# Fitting a nanobody to a reverse transcriptase-like protein

The target is a reverse transcriptase-like protein from Nitrososphaerota, possibly a single domain of it. Its binding site spans helices, neighbouring loops and a stretch of strand. Every structure and binding effect described here comes from computation rather than measurement.

Target sequence: MGLTVYIDGGAGDDPKYGFFVKENGRARCERAAGLTNMEAEYHALRLALEWLRGEGAQDEEIVVYSDSKTMVSQVNHEYGINSDELRGLAMDIWPIIGEFSSLSLRWIRRRDNPAGKMLGS

Starting nanobody (VHH): EVQLVESGGGLVQPGGSLTLSCAASGFTVSDYDMAWYRQAPGKKRELVAGIIRDGITYYMDSVKGRFTISRDNAKNSVYLQMNSLRAEDTAVYYCARASSGGGLGPQKYDSWGQGTLVTVSS

Modelled complex:
């Protein structure tokens, strides 16, 4: 059975990051105080991956959607990462991704991302 | 022709050390993301460590602090220094080169070595 996970993160007056799972409606949201927009996007991915790991989903077919084209391209090894903070997050995220047999990370338009509405962004 | 040749595997006691080498030909290692994977009997191939083009390294949790991935551009080689070895590190270790295409997991790697066996046993 496959899982479809939507993630989003943002800075602003009430910064938050989180994920939403299409198939079961599971959602989580955490405060992002002190994070840049890009850091919040990375933390959204980390949170979703840690949740998936805790659920034992390593052998499931998983697609994760993000409306951050930059983060998606950086994590997919298509773009370089110039920020020391984002490099540190990627160094934590890549090994977790490596536990999964069939996980993909794909870009979607912001208007198509239900996680954005969940966060009020 | 792209080739990756691993060496340096062997039998070692728990707590011992080994250095694995991956000699690359047909491409320049610093132009590609490179990784070490391992596969224990009855288990799927798993990521151990990676080094991307700009030099960032990353490690699976169980090897952090014990293993170090590095590359030597002059020798066109990638290394895995393995310290404080444990029985659960027993596996065939594979060197891999990532394609320029997207994707995650083992499928993003378009070239693999033949593997070198590491056995950690008293």
């Amino acid at each position: 059975m496959g899982l479809t996970v939507y993630i989003d993160g943002g800075a602003g007056d009430d910064p938050k990051y989180g994920f939403f799972v299409k198939e079961n409606g599971r959602a989580r949201c955490e405060r992002a105080a002190g994070l840049t927009n890009m850091e919040a996007e990375y933390h959204a991915l980390r949170l979703a991956l840690e949740w998936l790991r805790g659920e034992g989903a390593q052998d499931e077919e998983i697609v994760v959607y993000s409306d951050s084209k930059t983060m998606v391209s950086q994590v997919n090894h298509e773009y370089g990462i110039n920020s020391d903070e984002l490099r540190g997050l990627a160094m934590d995220i890549w090994p977790i991704i490596g536990e999964f047999s069939s996980l993909s990370l794909r870009w979607i338009r912001r208007r198509d991302n239900p996680a954005g509405k969940m966060l009020g962004s | 022709e792209v080739q990756l040749v691993e060496s340096g595997g062997g039998l070692v006691q728990p707590g011992g050390s080994l250095t694995l080498s991956c000699a690359a030909s047909g491409f320049t290692v610093s132009d590609y993301d490179m990784a070490w994977y391992r596969q224990a009997p009855g288990k799927k191939r798993e990521l151990v460590a990676g080094i991307i083009r700009d030099g960032i390294t990353y490690y699976m949790d169980s090897v952090k602090g014990r293993f170090t991935i590095s590359r030597d551009n002059a020798k066109n080689s990638v290394y895995l220094q393995m310290n404080s070895l444990r029985a659960e590190d027993t596996a065939v270790y594979y060197c891999a080169r990532a394609s320029s295409g997207g994707g995650l997991g083992p499928q993003k790697y378009d070239s693999w070595g033949q593997g070198t066996l590491v056995t950690v046993s008293s």

Residues are numbered sequentially along each chain, not by an antibody scheme. Each mutant is made from, and compared with, the template, meaning the best design so far.

## CDR2 and the surface around target His77

Binder Asp54, in CDR2, only grazes target Ile81 and Arg87. What does the substitution D54Y do?

Prediction: Binding is essentially unchanged, and the template stays. Tyr54 hydrogen-bonds to the backbone of target Glu78 and rests against Tyr79 and Gly80, but these added contacts bring no clear benefit.

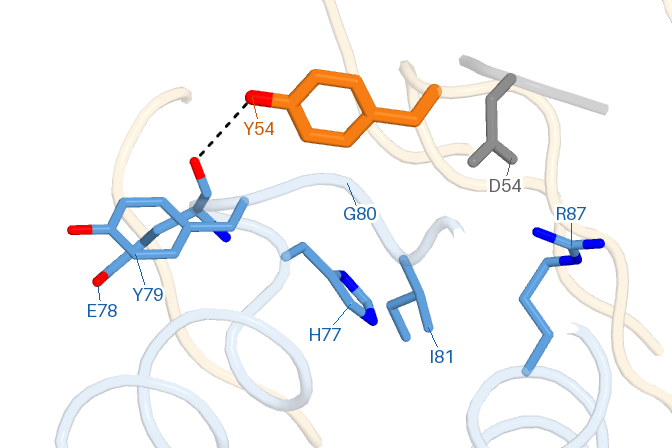
D54Y, with the old side chain gray, the new one orange, and target residues including Glu78, Tyr79 and Arg87 blue. These views use one predicted model apiece and draw its polar contacts as dashes; the text follows the consensus of the predictions, so the two can differ.

Binder Ala98, in CDR3, has no lasting contact with the target. How does A98R fare?

Prediction: The mutant scores above the template and replaces it. Arg98 lies against target His77, while binder Lys108 gives up its hydrogen bond to that residue. The longer side chain probably helps by reaching a surface that alanine cannot.

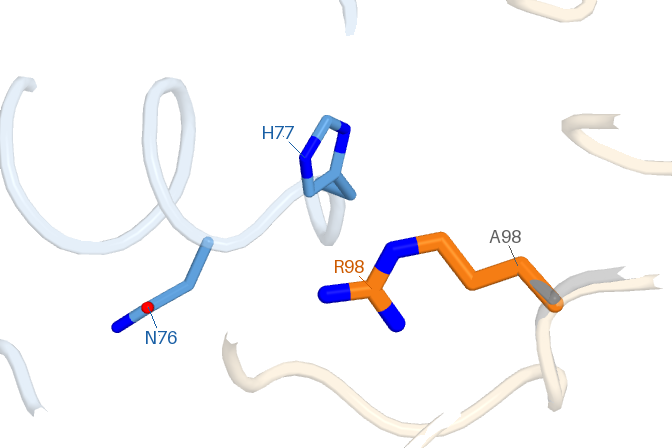
A98R beside target Asn76 and His77.

## The middle of CDR3 and the end of CDR2

Binder Leu104, in CDR3, rests against target Asn76 and Ile97. Does swapping in its isomer, L104I, matter?

Prediction: Computed binding is reduced, so leucine stays. Ile104 keeps target Ile97 and reaches Val75, Leu103, Ser104 and Leu105, but leaves Asn76. Contact with Asn76 may count for more than broader packing.

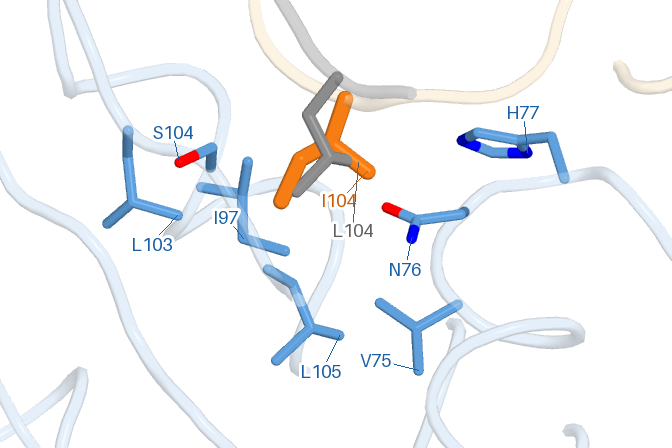
L104I among target Val75, Asn76, Ile97 and Leu105.

Binder Tyr59, at the end of CDR2, just brushes target Pro95. What follows from Y59I?

Prediction: The mutant scores far below the template, with no reliable bound arrangement. So faint a contact does not explain this; perhaps the aromatic ring supports the nanobody's own structure.

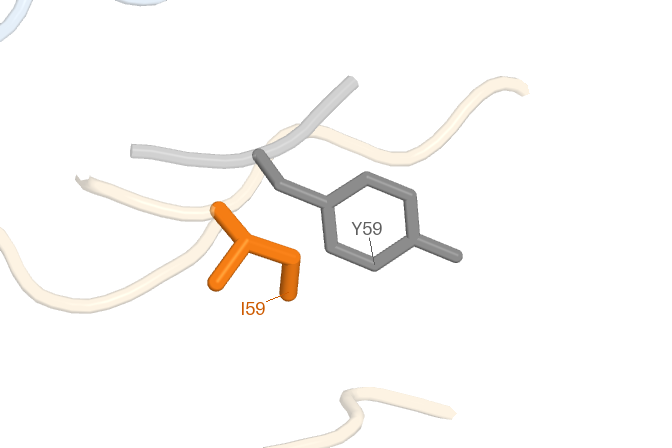
Y59I, with no target residue near enough to draw.

Binder Tyr59 grazes target Pro95, binder Arg98 leans on target His77, and CDR3's Gly102 skims target Asn76 and Glu78. What happens with Y59T, R98H and G102H together?

Prediction: Modelled binding is greatly reduced, and the nanobody cannot be placed with confidence. No substitution can be singled out, although position 59 again loses its ring.

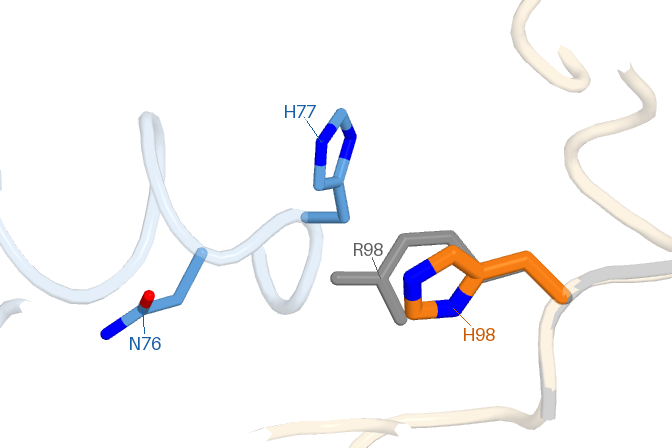
R98H near target Asn76 and His77, with the mutant laid onto the template's pose.

Binder Gly103, in CDR3, shares a backbone-to-backbone hydrogen bond with target Asn76. What does G103Y do?

Prediction: This mutant falls far below the template and has no dependable pose. Glycine may permit a backbone shape or close approach that tyrosine hinders.

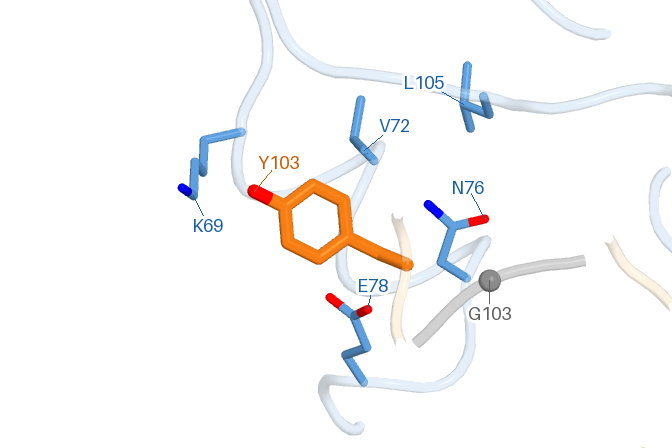
G103Y with target Lys69, Val72, Asn76, Glu78 and Leu105.

Binder Leu104 still sits against target Asn76 and Ile97. How does L104H compare?

Prediction: Computed binding is improved, and L104H joins A98R in the template. His104 contacts target Val75 and Ile97 and hydrogen-bonds to Asn76 and the Val75 backbone. A ring that both packs and makes polar bonds seems to suit this mixed surface.

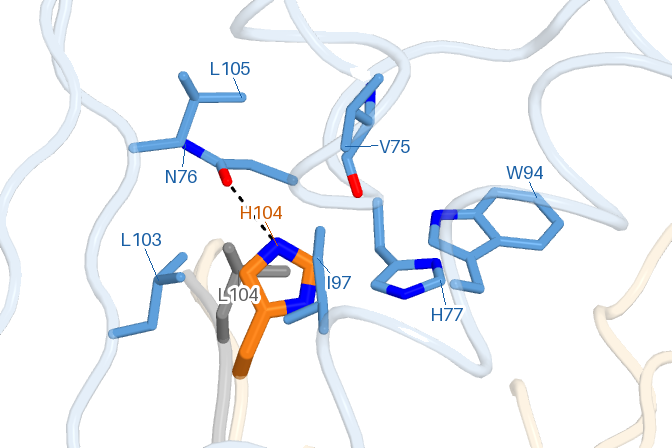
L104H among target Val75, Asn76, Ile97 and Leu103.

Next door, binder Gly105 makes no steady target contact. What comes of G105S?

Prediction: The mutant scores far below the template. Ser105 only brushes target Asn76 and Leu103, the nanobody shifts, and binder Gly103 loses its backbone bond to target Asn76. Serine may change the loop's preferred shape.

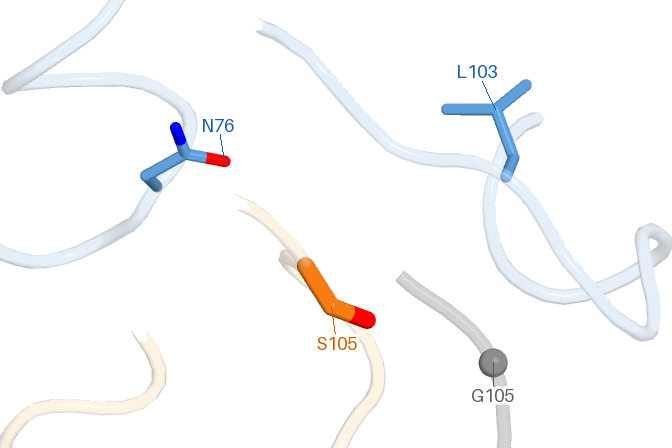
G105S near target Asn76 and Leu103, with the old binder laid onto the new pose.

## Across the helices and loops

Binder Tyr58, in CDR2, covers target Trp94 and Pro95, while binder Arg98 meets target His77 and binder Gly103 bonds to target Asn76. What is the joint effect of Y58K, R98V and G103T?

Prediction: Expected binding is sharply reduced, and no trustworthy pose emerges. Losing the aromatic ring, the arginine's reach or the glycine's flexibility could each contribute.

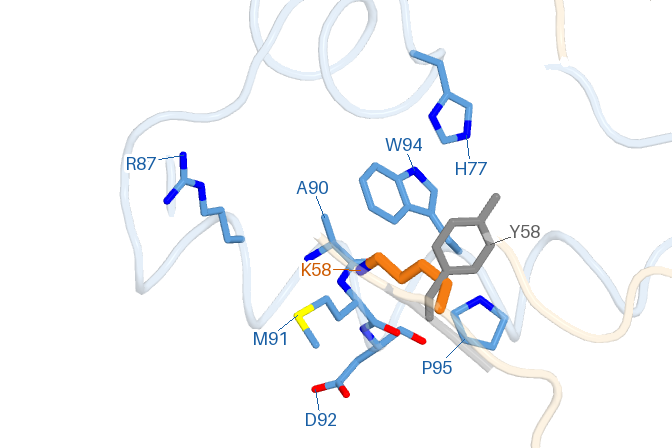
Y58K near target Met91, Trp94 and Pro95, with the mutant laid onto the template's pose.

Binder Gln107, in CDR3, has no persistent partner on the target. Does Q107N make a difference?

Prediction: It scores below the template. The shorter Asn107 also lacks a partner, so the contacts leave this result unexplained.

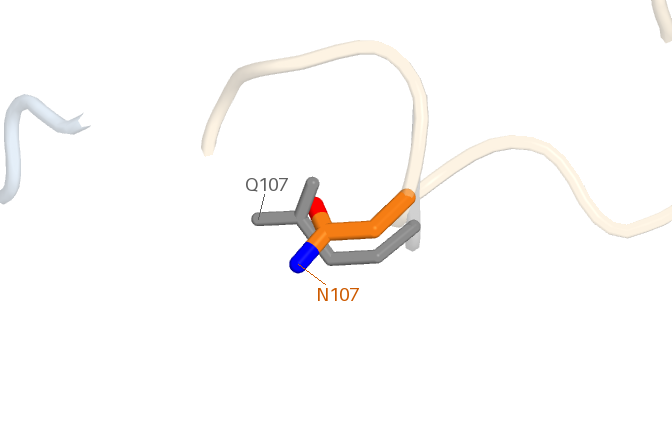
Q107N, with no target residue within drawing range.

In the present template, binder Asp54 forms a salt bridge with target Arg87. What does D54Y do in this setting?

Prediction: Modelled binding is greatly reduced. Tyr54 again reaches target Glu78, Tyr79 and Gly80, but the salt bridge is gone, as are the links from binder Asp61 to target Arg53 and from binder Gly103 to target Asn76. A once neutral substitution probably turns costly because the aspartate now has a job.

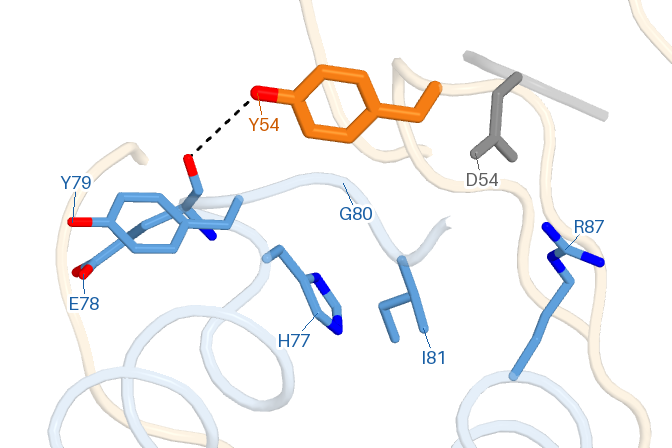
D54Y with target Glu78, Tyr79, Gly80 and Arg87.

Binder Gly103 retains its backbone bond to target Asn76 in the template. What about G103L?

Prediction: The mutant lands far below the template. In a shifted pose, binder Leu103 meets target Lys69, Val72 and Trp107, bonding to the Trp107 backbone, while binder His104 loses its bond to target Val75. Together with the tyrosine and threonine mutants, this suggests that a side chain here disturbs how the loop sits.

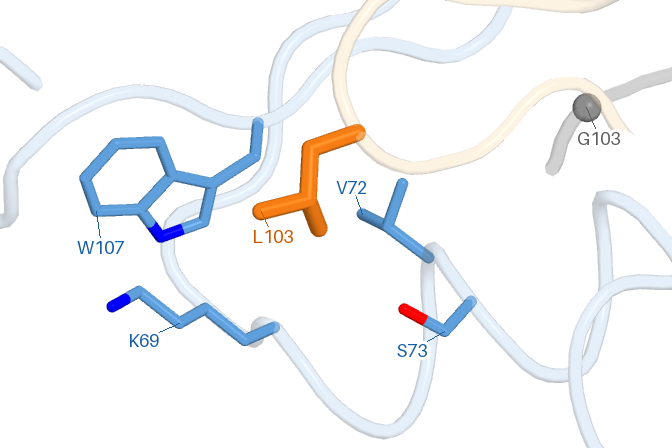
G103L with target Lys69, Val72, Ser73 and Trp107, the old binder laid onto the new pose.

## CDR3 and the target strand

Binder Gly105, Pro106 and Gln107 all lack steady target contacts. How do G105S, P106R and Q107N fare together?

Prediction: Computed binding is reduced, and the template stays. Binder Ser105 hydrogen-bonds to the backbone of target Leu103, binder Arg106 forms a salt bridge with target Asp59, and binder Asn107 bonds to target Ser101 and Ser102. However, binder Asp54 and Asp61 lose their salt bridges, which, along with possible loop strain, may outweigh the gains.

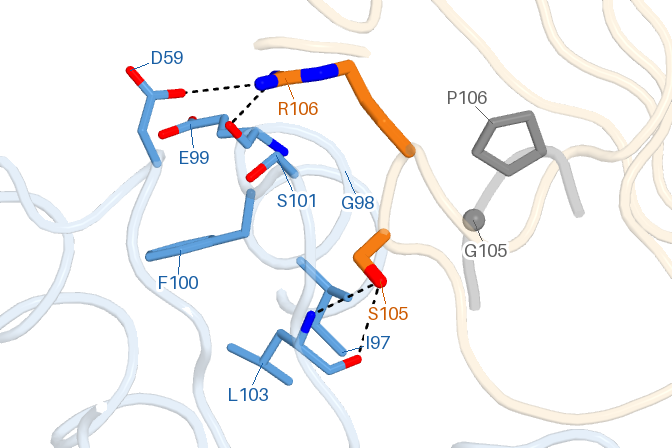
G105S and P106R with target Asp59, Glu99, Phe100, Ser101 and Leu103.

Binder Ile52, in CDR2, rests on target Trp94; binder Tyr59 skims target Pro95, and binder Gly102 skims target Asn76 and Glu78. What do I52P, Y59F and G102D do together?

Prediction: The mutant scores above the template, and all three substitutions are carried forward. The pose shifts, with Pro52 against target His77 and Phe59 still grazing Pro95. Asp102 makes a salt bridge with target Arg106 and a backbone hydrogen bond with Leu105. This hold on the strand may offset the salt bridges lost by binder Asp54 and Asp61, though no substitution is tested alone.

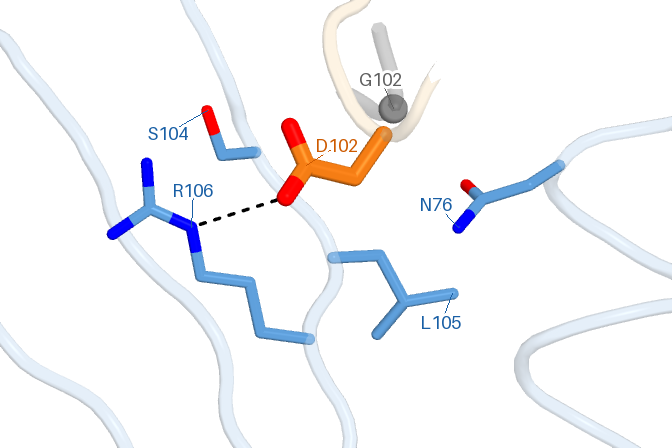
G102D with target Asn76, Ser104, Leu105 and Arg106, the old binder laid onto the new pose.

## Target Asn76, His77 and Trp94

Binder Arg98 now hydrogen-bonds to the backbone of target Asn76. What is the effect of R98S?

Prediction: Expected binding is reduced, so arginine stays. Ser98 makes no stable target contact and, like alanine, is probably too short.

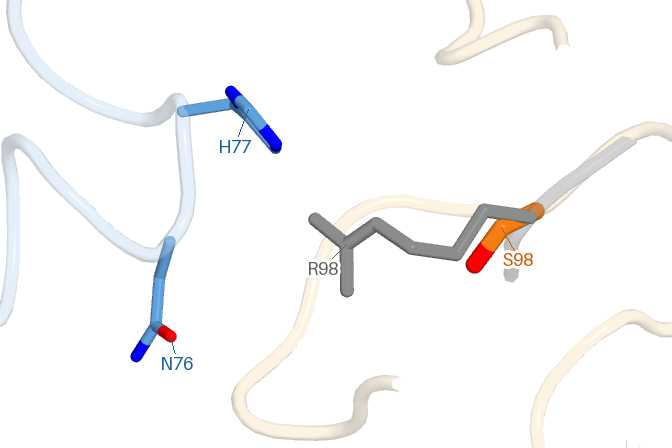
R98S beside target Asn76 and His77.

Binder Pro52 lies against target His77. How does P52E compare?

Prediction: It scores far below the template. Glu52 hydrogen-bonds to target His77 and touches Trp94, but binder Ile56 loses target Trp94 and binder Gln107 loses target Ser101. Placing a charge beside a hydrophobic patch may cost more than the new bond returns.

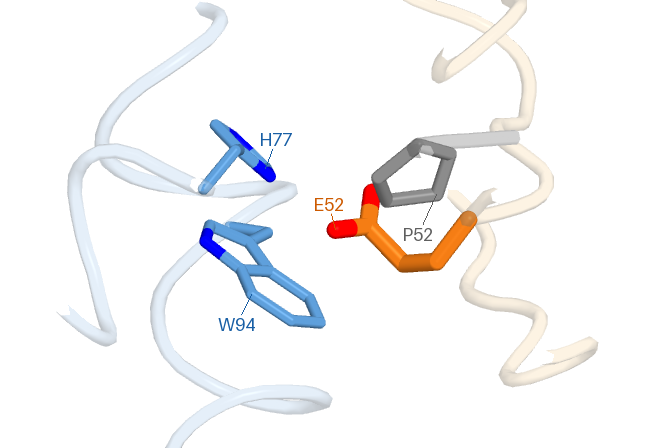
P52E with target His77 and Trp94.

What if P52A puts a small, uncharged residue at the same contact between binder Pro52 and target His77?

Prediction: Modelled binding is reduced, and proline stays. Ala52 scarcely reaches target His77 and Trp94, suggesting that proline fills the space or shapes the loop better.

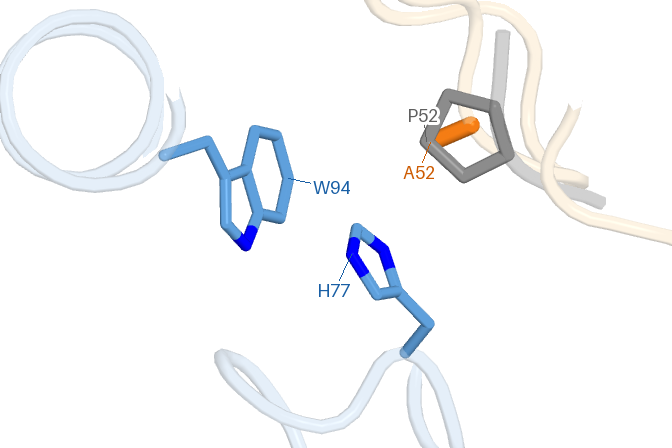
P52A with target His77 and Trp94.

## The whole interface

The best design carries I52P, Y59F, A98R, G102D and L104H. Its predicted binding is greatly improved over the start, and its interface is modelled with confidence.

Final sequence: EVQLVESGGGLVQPGGSLTLSCAASGFTVSDYDMAWYRQAPGKKRELVAGIPRDGITYFMDSVKGRFTISRDNAKNSVYLQMNSLRAEDTAVYYCARRSSGDGHGPQKYDSWGQGTLVTVSS

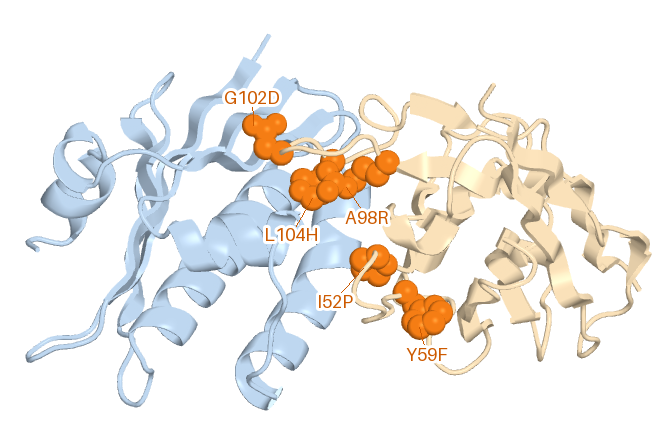
The final complex, with the target pale blue, the binder pale orange and side chains that differ from the start as orange spheres.

The predictions favor a binder that engages target Asn76 and His77 closely, with a long hydrogen-bond donor at binder position 98, a polar ring at 104 and a compact, uncharged proline at 52. Hydrophobic binder residues Leu47, Ile56 and Tyr58 cover the helix around target Trp94 and Pro95. Along the strand and its adjoining loop, binder Asp102, His104 and Gln107 make backbone hydrogen bonds. Complementary charges pair binder Asp102 with target Arg106, and binder Lys44 with target Asp59.

The predictions also favor keeping glycine at binder positions 103 and 105, an aromatic ring at 59 and glutamine at 107. They argue against a short side chain at 98, a negative charge at 52, and new contacts bought at the expense of the loops' existing fit.